# Fitting a minibinder to a strand edge on NADH dehydrogenase

The surface this binder covered, on an NADH dehydrogenase from Bacillota, consisted of an exposed strand edge, a neighbouring helix and the loops around them. The 71-residue minibinder paired its second strand with that edge and laid its second helix against the target's helix.

Target sequence: MLVITVCVGSSCHLRGSYQVIERLEELIKLYQLENKVELKASFCMENCSSGITIRIGEGGPITVFDLTELKKLFVDQVLPQIGGR

Starting binder: SRARIVAIARRLRDEARRAFPNEPGFTAELTVSPGGIEVIFSFRAGKNSPNFLRRLFDLIERYMPLIEAAQ

Predicted complex (target, then binder):
Amino acid sequence: MLVITVCVGSSCHLRGSYQVIERLEELIKLYQLENKVELKASFCMENCSSGITIRIGEGGPITVFDLTELKKLFVDQVLPQIGGR
Amino acid sequence: SRARIVAIARRLRDEARRAFPNEPGFTAELTVSPGGIEVIFSFRAGKNSPNFLRRLFDLIERYMPLIEAAQ
């Protein structure tokens, strides 16, 4: 089970992180990974980052600047961690 | 204050647990550490009921003014 964590951040980023999660759900469905991926939303109440970030598994934070980049990021960084097995 | 933020975060966690008792795989957990205070919501992508994500984010949004006031 691969875990993808979306950092919700501050009130200014709430709409953006909602959209990121929606897009990730669409991509998970598109690649039929519903039983292989778990999503987490982390609401940080102190020292929130200045943007919307995600973590894929145990990897470091990745800043999402544009929703259109999520498919490429998913193909490049999520699918390889699922593997062909 | 930190203590007040923790109390509010606990309320959010508990309300989320009560709000989504039938969502498969849903959990809400509070983490308190020197590095920060987080409420972490876990859920199964693509298996949740319609409007689950909107309802979850509506709940989070209701707590944001409380968190801001407690800082």

All structures and binding outcomes here were computed, not measured. Each round edited the baseline, the best binder so far.

## The paired strands and their flanks

In round 1, p.Ile40Gln/p.Phe41Asp/p.Phe43Leu sent predicted affinity down. The binder's Leu43 kept the old contacts with target Ile21 and Leu39, and its Asp41 still paired with target Ala41, but packing against target Lys40 disappeared. Stripping hydrophobic bulk from the strand may have been the cost.

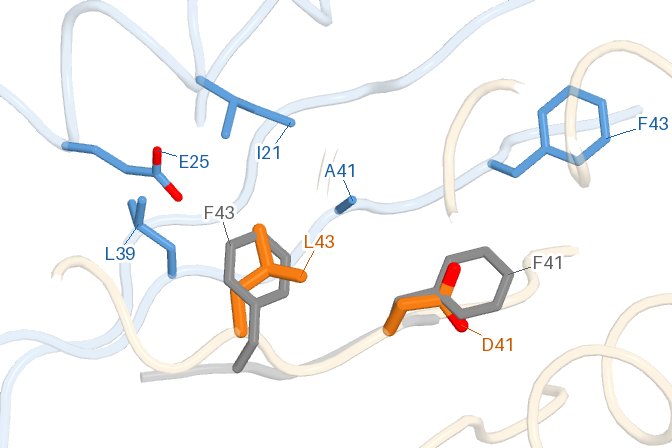
Binder edits p.Phe43Leu/p.Phe41Asp, with old side chains gray and new ones orange, beside target Ile21, Leu39 and Ala41 in blue. In every panel, a dashed line is a polar contact in that particular model; only those that persist from model to model count as bonds in the text.

Round 2's p.Gly36Arg/p.Ser42Gly variant was predicted to bind more tightly and became the baseline. The binder's Arg36 made a backbone hydrogen bond to target Glu46, which glycine had only grazed. Binder Gly42 gave up packing on target Lys40, while binder Phe43 picked it up. Either edit could have supplied the gain.

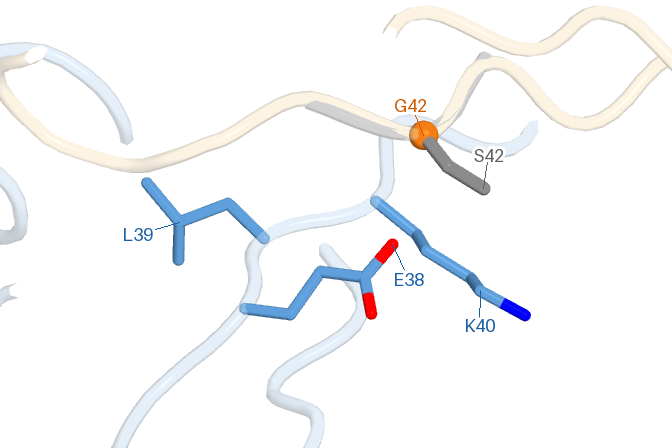
Binder edit p.Ser42Gly beside target Glu38, Leu39 and Lys40.

Following p.Arg2Lys/p.Gly35Thr/p.Leu53Met in round 3, modelled binding was reduced. Binder Met53 packed on target Tyr18 and Ile21 as leucine had. The likelier trouble lay at target Glu46, which lost its salt bridge to binder position 2, its hydrogen bond to binder Arg36 and its packing with binder Ile37.

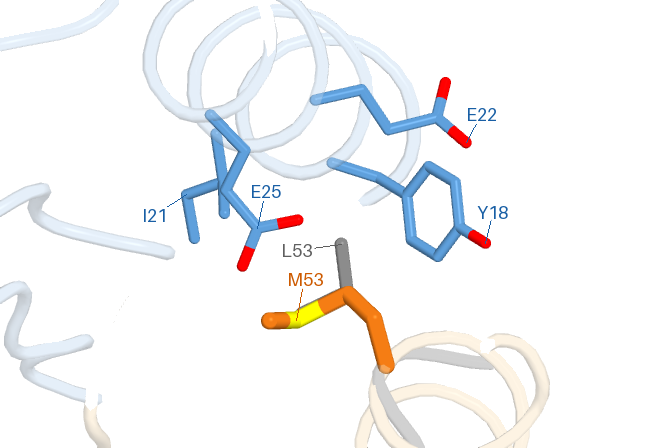
Binder edit p.Leu53Met beside target Tyr18 and Ile21.

In round 4, p.Arg2Phe/p.Met64Leu left predicted affinity flat, and the baseline stayed. Binder Phe2 let go of target Glu46, but binder Arg36 took over the salt bridge, perhaps compensating. Binder Leu64 still touched target Ser11 and Phe43, though it lacked methionine's reach to target Ser10 and Leu14.

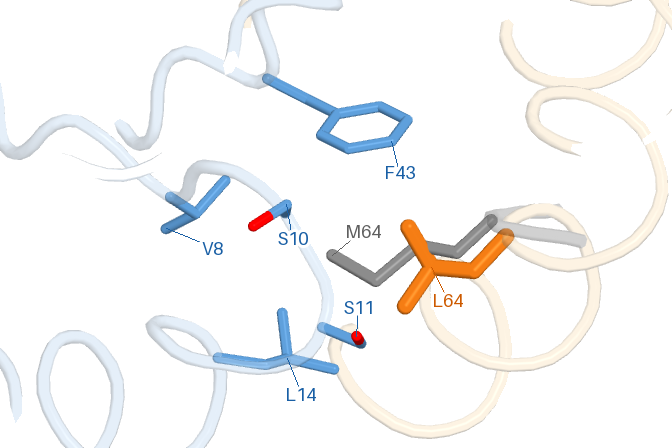
Binder edit p.Met64Leu among target Ser10, Ser11, Leu14 and Phe43.

Round 5's p.Ala9Ile/p.Ile40Asn/p.Phe41Gln variant was expected to bind far less tightly than the baseline. Binder Asn40 gained a hydrogen bond to target Ser42, but binder Gln41 lost the ring's packing on target Ala41. Binder position 9 shifted from target Met45 to target Phe43, and both polar links to target Glu46 vanished. The new bond apparently could not offset this disruption.

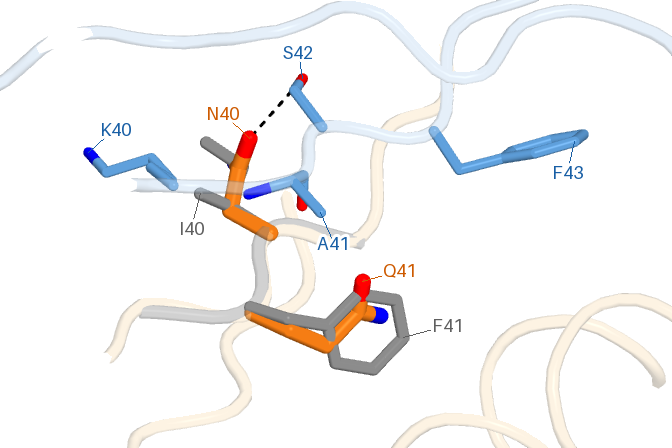
Binder edits p.Ile40Asn/p.Phe41Gln opposite target Lys40, Ala41 and Ser42.

Following p.Phe43Thr alone in round 6, predicted binding was reduced. The binder's phenylalanine had packed on target Ile21, Leu39 and Lys40, with a backbone hydrogen bond to that leucine. Threonine kept none of this, suggesting that a small side chain could not span the target's strand and helix.

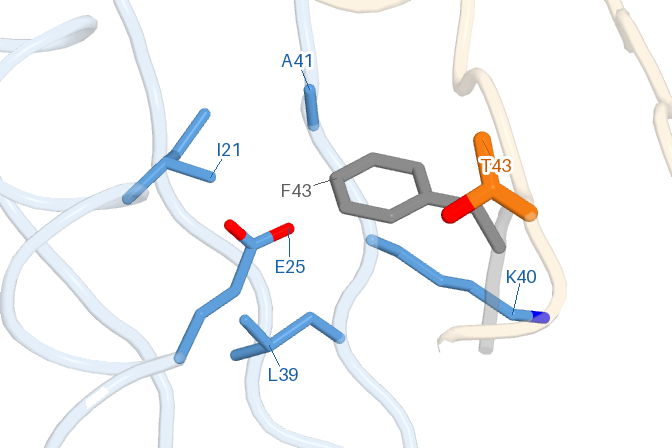
Binder edit p.Phe43Thr facing target Ile21, Leu39 and Lys40.

In round 7, p.Arg2Lys/p.Glu38Trp moved computed affinity down. Binder Trp38 still rested on target Cys44 but lost glutamate's hydrogen bond to target Ser42. Binder Lys2, despite its positive charge, again failed to hold target Glu46. Either polar loss could have mattered.

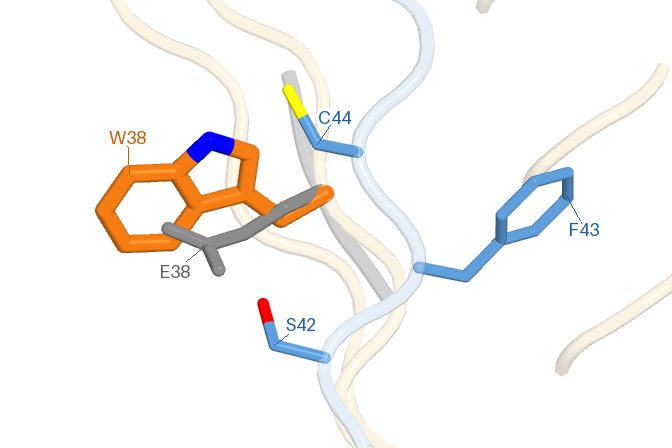
Binder edit p.Glu38Trp beside target Ser42, Phe43 and Cys44.

## Between the target's strand and helix

Round 8's p.Phe41Arg/p.Phe43Tyr/p.Glu61Pro variant was predicted to bind far more weakly. Binder Tyr43 hydrogen-bonded to target Glu25, but binder Arg41 brought a like charge near target Lys40, and both edited strand positions lost their backbone pairing. Binder Pro61 still touched target Leu14, although proline, lacking a backbone NH, may have strained the binder's helix.

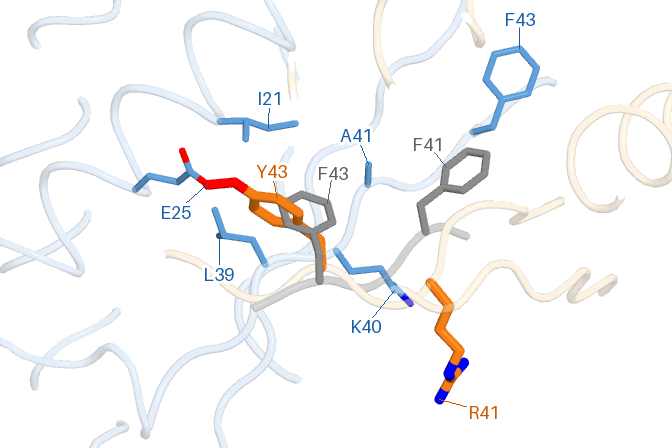
Binder edits p.Phe43Tyr/p.Phe41Arg near target Glu25, Leu39 and Lys40.

Following p.Ile37Asn/p.Leu53Ile/p.Met64Tyr in round 9, modelled binding was reduced. Binder Tyr64 gained hydrogen bonds to the backbone of target Val8 and Ser10, and binder Ile53 kept leucine's contacts. Binder Asn37, however, lost its backbone pairing with target Met45 and its packing on target Met45 and Glu46. Loosening that end of the strand plausibly outweighed the gains.

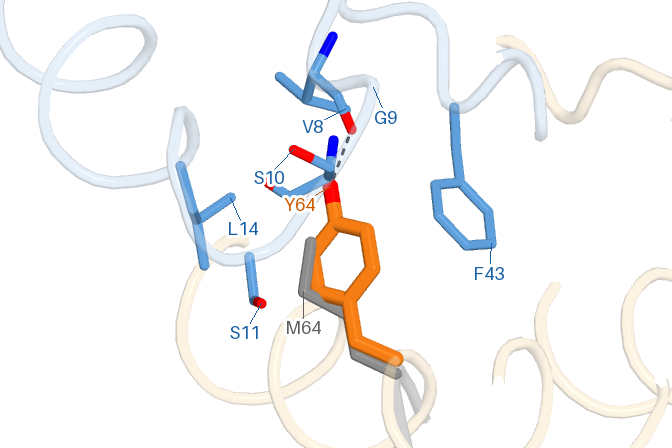
Binder edit p.Met64Tyr beside target Val8, Gly9, Ser10 and Ser11.

In round 10, p.Phe43Tyr by itself sent predicted affinity down. Binder Tyr43 kept its backbone bond and packing with target Leu39 but lost target Ile21 and Lys40, and this time made no bond to target Glu25. An unpartnered hydroxyl probably suited this largely hydrophobic spot poorly.

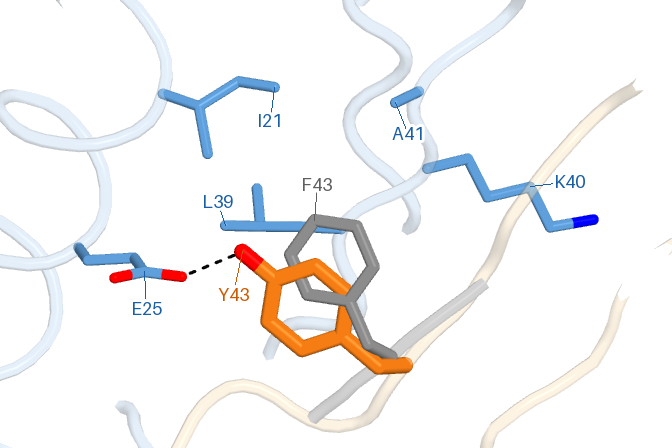
Binder edit p.Phe43Tyr facing target Ile21, Glu25 and Leu39.

## The binder's loop, second helix and strand

Taken alone, round 11's p.Ala45Pro was predicted to tighten binding, and it joined the baseline. In the binder's loop, proline kept alanine's contacts with target Ile28 and Leu39 and added target Val37, while binder Phe43 slipped off target Lys40. The proline ring may have both filled a hydrophobic patch and stiffened the loop.

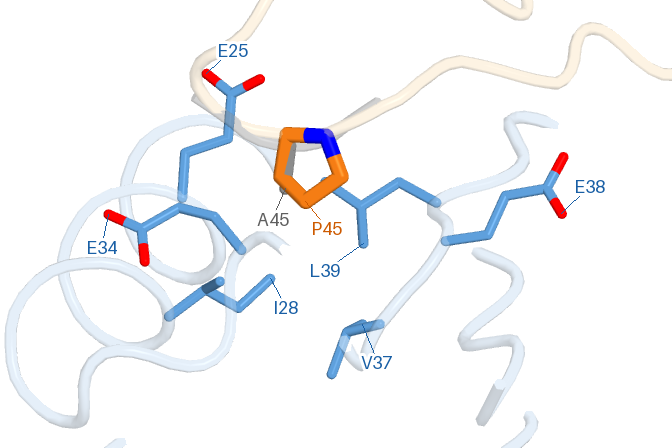
Binder edit p.Ala45Pro against target Ile28, Val37 and Leu39.

Following p.Arg54Pro/p.Met64Arg in round 12, computed binding was essentially unaltered, and neither edit was kept. Binder Pro54 still packed on target Tyr18. Binder Arg64 exchanged packing on target Ser10 and Leu14 for hydrogen bonds to the backbone of target Val8 and Gly9, seemingly an even trade.

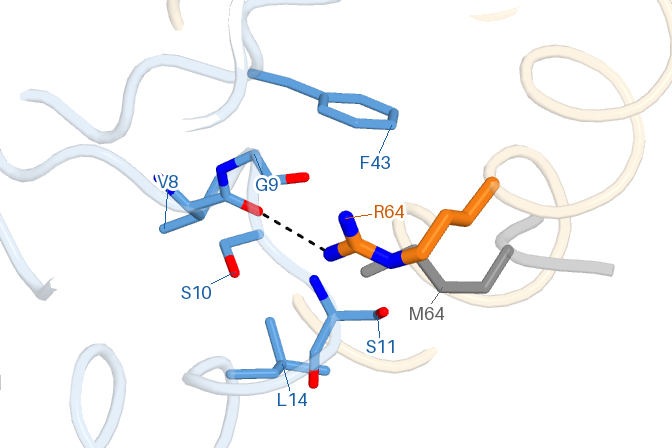
Binder edit p.Met64Arg near target Val8, Gly9 and Leu14.

In round 13, p.Ile40Arg/p.Gly46Ser moved predicted affinity down. Binder Ile40 had lain against target Lys40, and arginine replaced that packing with a nearby positive charge, making repulsion a likely cause. Binder Ser46, like the glycine before it, only brushed the target.

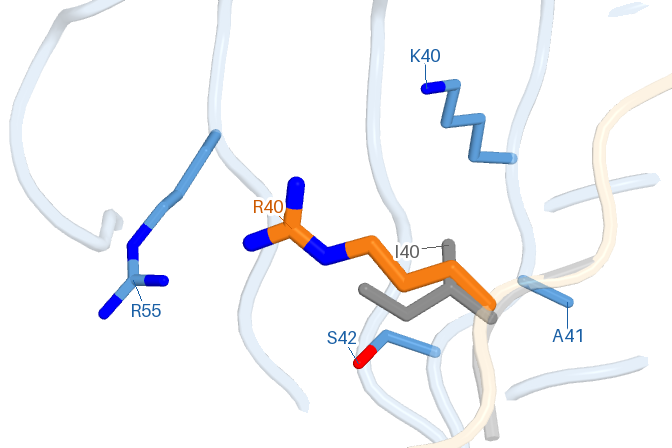
Binder edit p.Ile40Arg opposite target Lys40 and Ser42.

Round 14's p.Arg2Lys/p.Phe41Asp/p.Glu61Gln variant was expected to bind far less tightly. Binder Asp41 retained its backbone bond to target Ala41, and binder Gln61 stayed on target Leu14. However, the salt bridge to target Glu46 went, as did the pairing of binder Ile37 with target Met45. Putting a charge in place of a ring may have compounded those losses.

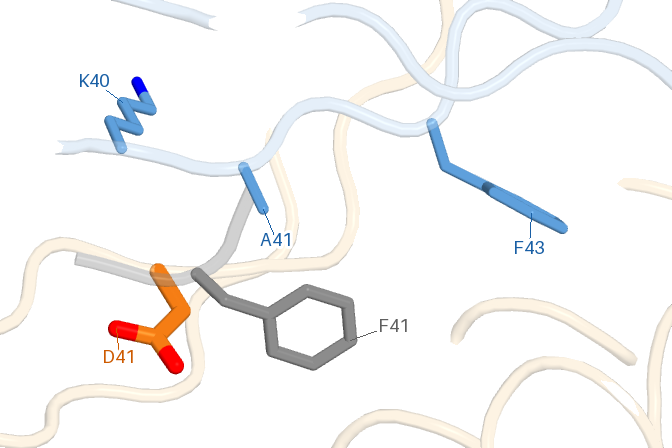
Binder edit p.Phe41Asp beside target Lys40, Ala41 and Phe43.

Following p.Glu68Arg in round 15, predicted binding was about the same, so the baseline stood. Both side chains merely skimmed target Ser11, which probably explains why reversing the charge mattered so little.

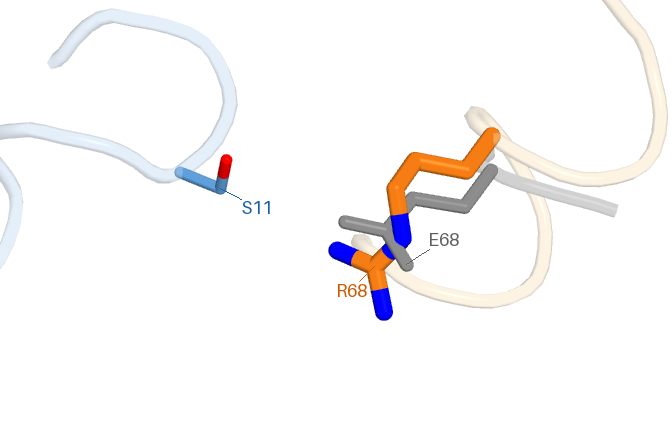
Binder edit p.Glu68Arg near target Ser11.

In round 16, p.Phe43Trp/p.Arg54Pro/p.Pro65Val sent predicted affinity up, and all three edits were carried forward. Binder Trp43 kept phenylalanine's contacts, added packing on target Lys40 and Ala41, and hydrogen-bonded to target Glu25, as a broad ring with an NH donor can. Binder Pro54 eased away from target Tyr18. Binder Val65 made no lasting target contact, though removing proline there might have steadied the helix. Tryptophan offered the most visible explanation but was never tested alone.

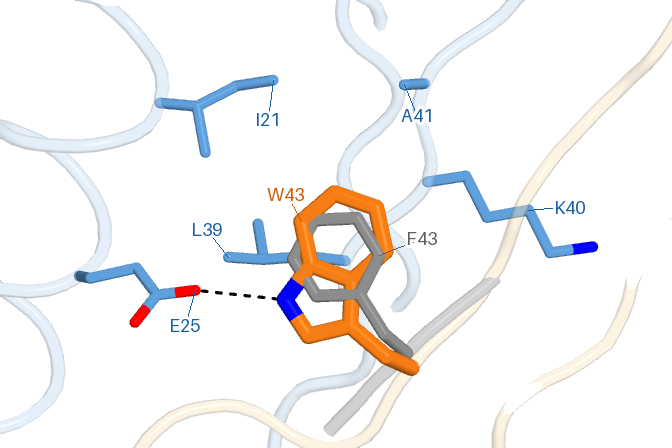
Binder edit p.Phe43Trp among target Ile21, Glu25, Leu39, Lys40 and Ala41.

Round 17's p.Ile40Thr/p.Asn48Gln/p.Pro54Arg variant was predicted to bind about as tightly as the baseline and was not kept. Binder Thr40, branched like isoleucine, preserved packing on target Lys40 and Ser42 and added a hydrogen bond to that serine. Binder Gln48 lost a faint contact with target Glu25, and the restored binder Arg54 hardly reached target Tyr18.

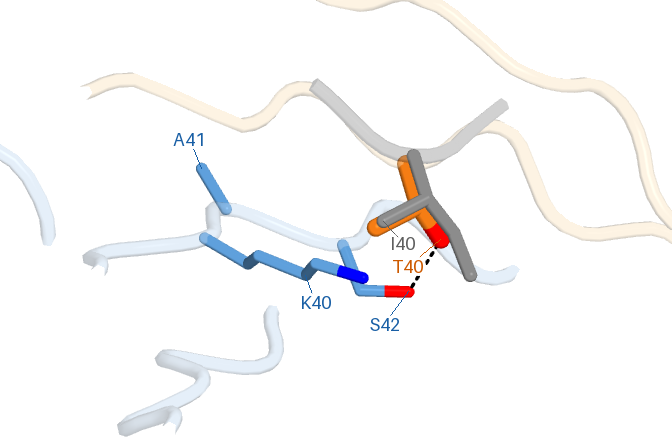
Binder edit p.Ile40Thr opposite target Lys40, Ala41 and Ser42.

## The whole interface

The best design came from round 16 and carried p.Gly36Arg/p.Ser42Gly/p.Phe43Trp/p.Ala45Pro/p.Arg54Pro/p.Pro65Val. It was predicted to bind far better than the starting binder, with a confidently modelled interface.

Final binder: SRARIVAIARRLRDEARRAFPNEPGFTAELTVSPGRIEVIFGWRPGKNSPNFLPRLFDLIERYMVLIEAAQ

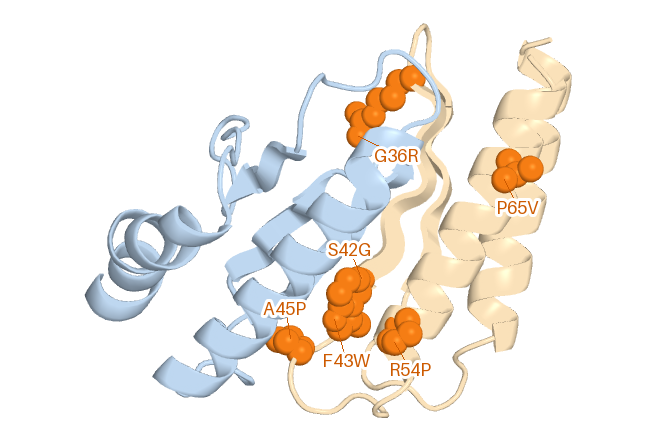
The final complex, with the target pale blue, the binder pale orange and side chains that differ from the start as orange spheres.

The predictions favored an unbroken strand pairing, with binder positions 37, 39, 41 and 43 bonded to the backbone of target Met45, Phe43, Ala41 and Leu39, respectively. The preferred side chains there were hydrophobic: isoleucine at 37, the unedited valine at 39, phenylalanine at 41, and phenylalanine or tryptophan at 43. At one end, proline at binder position 45 suited target Ile28, Val37 and Leu39. At the other, the better designs held target Glu46 with binder Arg2 and Arg36, the latter introduced together with binder Gly42.

Binder Leu53 and Phe57 covered the target's helix, although the phenylalanine was never varied, while binder positions 54, 64 and 68 tolerated some change. The predictions argued against threonine or tyrosine at binder position 43. From combined edits, they also disfavored polar replacements at 37 and 41, lysine at 2, and positive charge beside target Lys40. Extra hydrogen bonds did not rescue designs that gave up the strand's packing or pairing.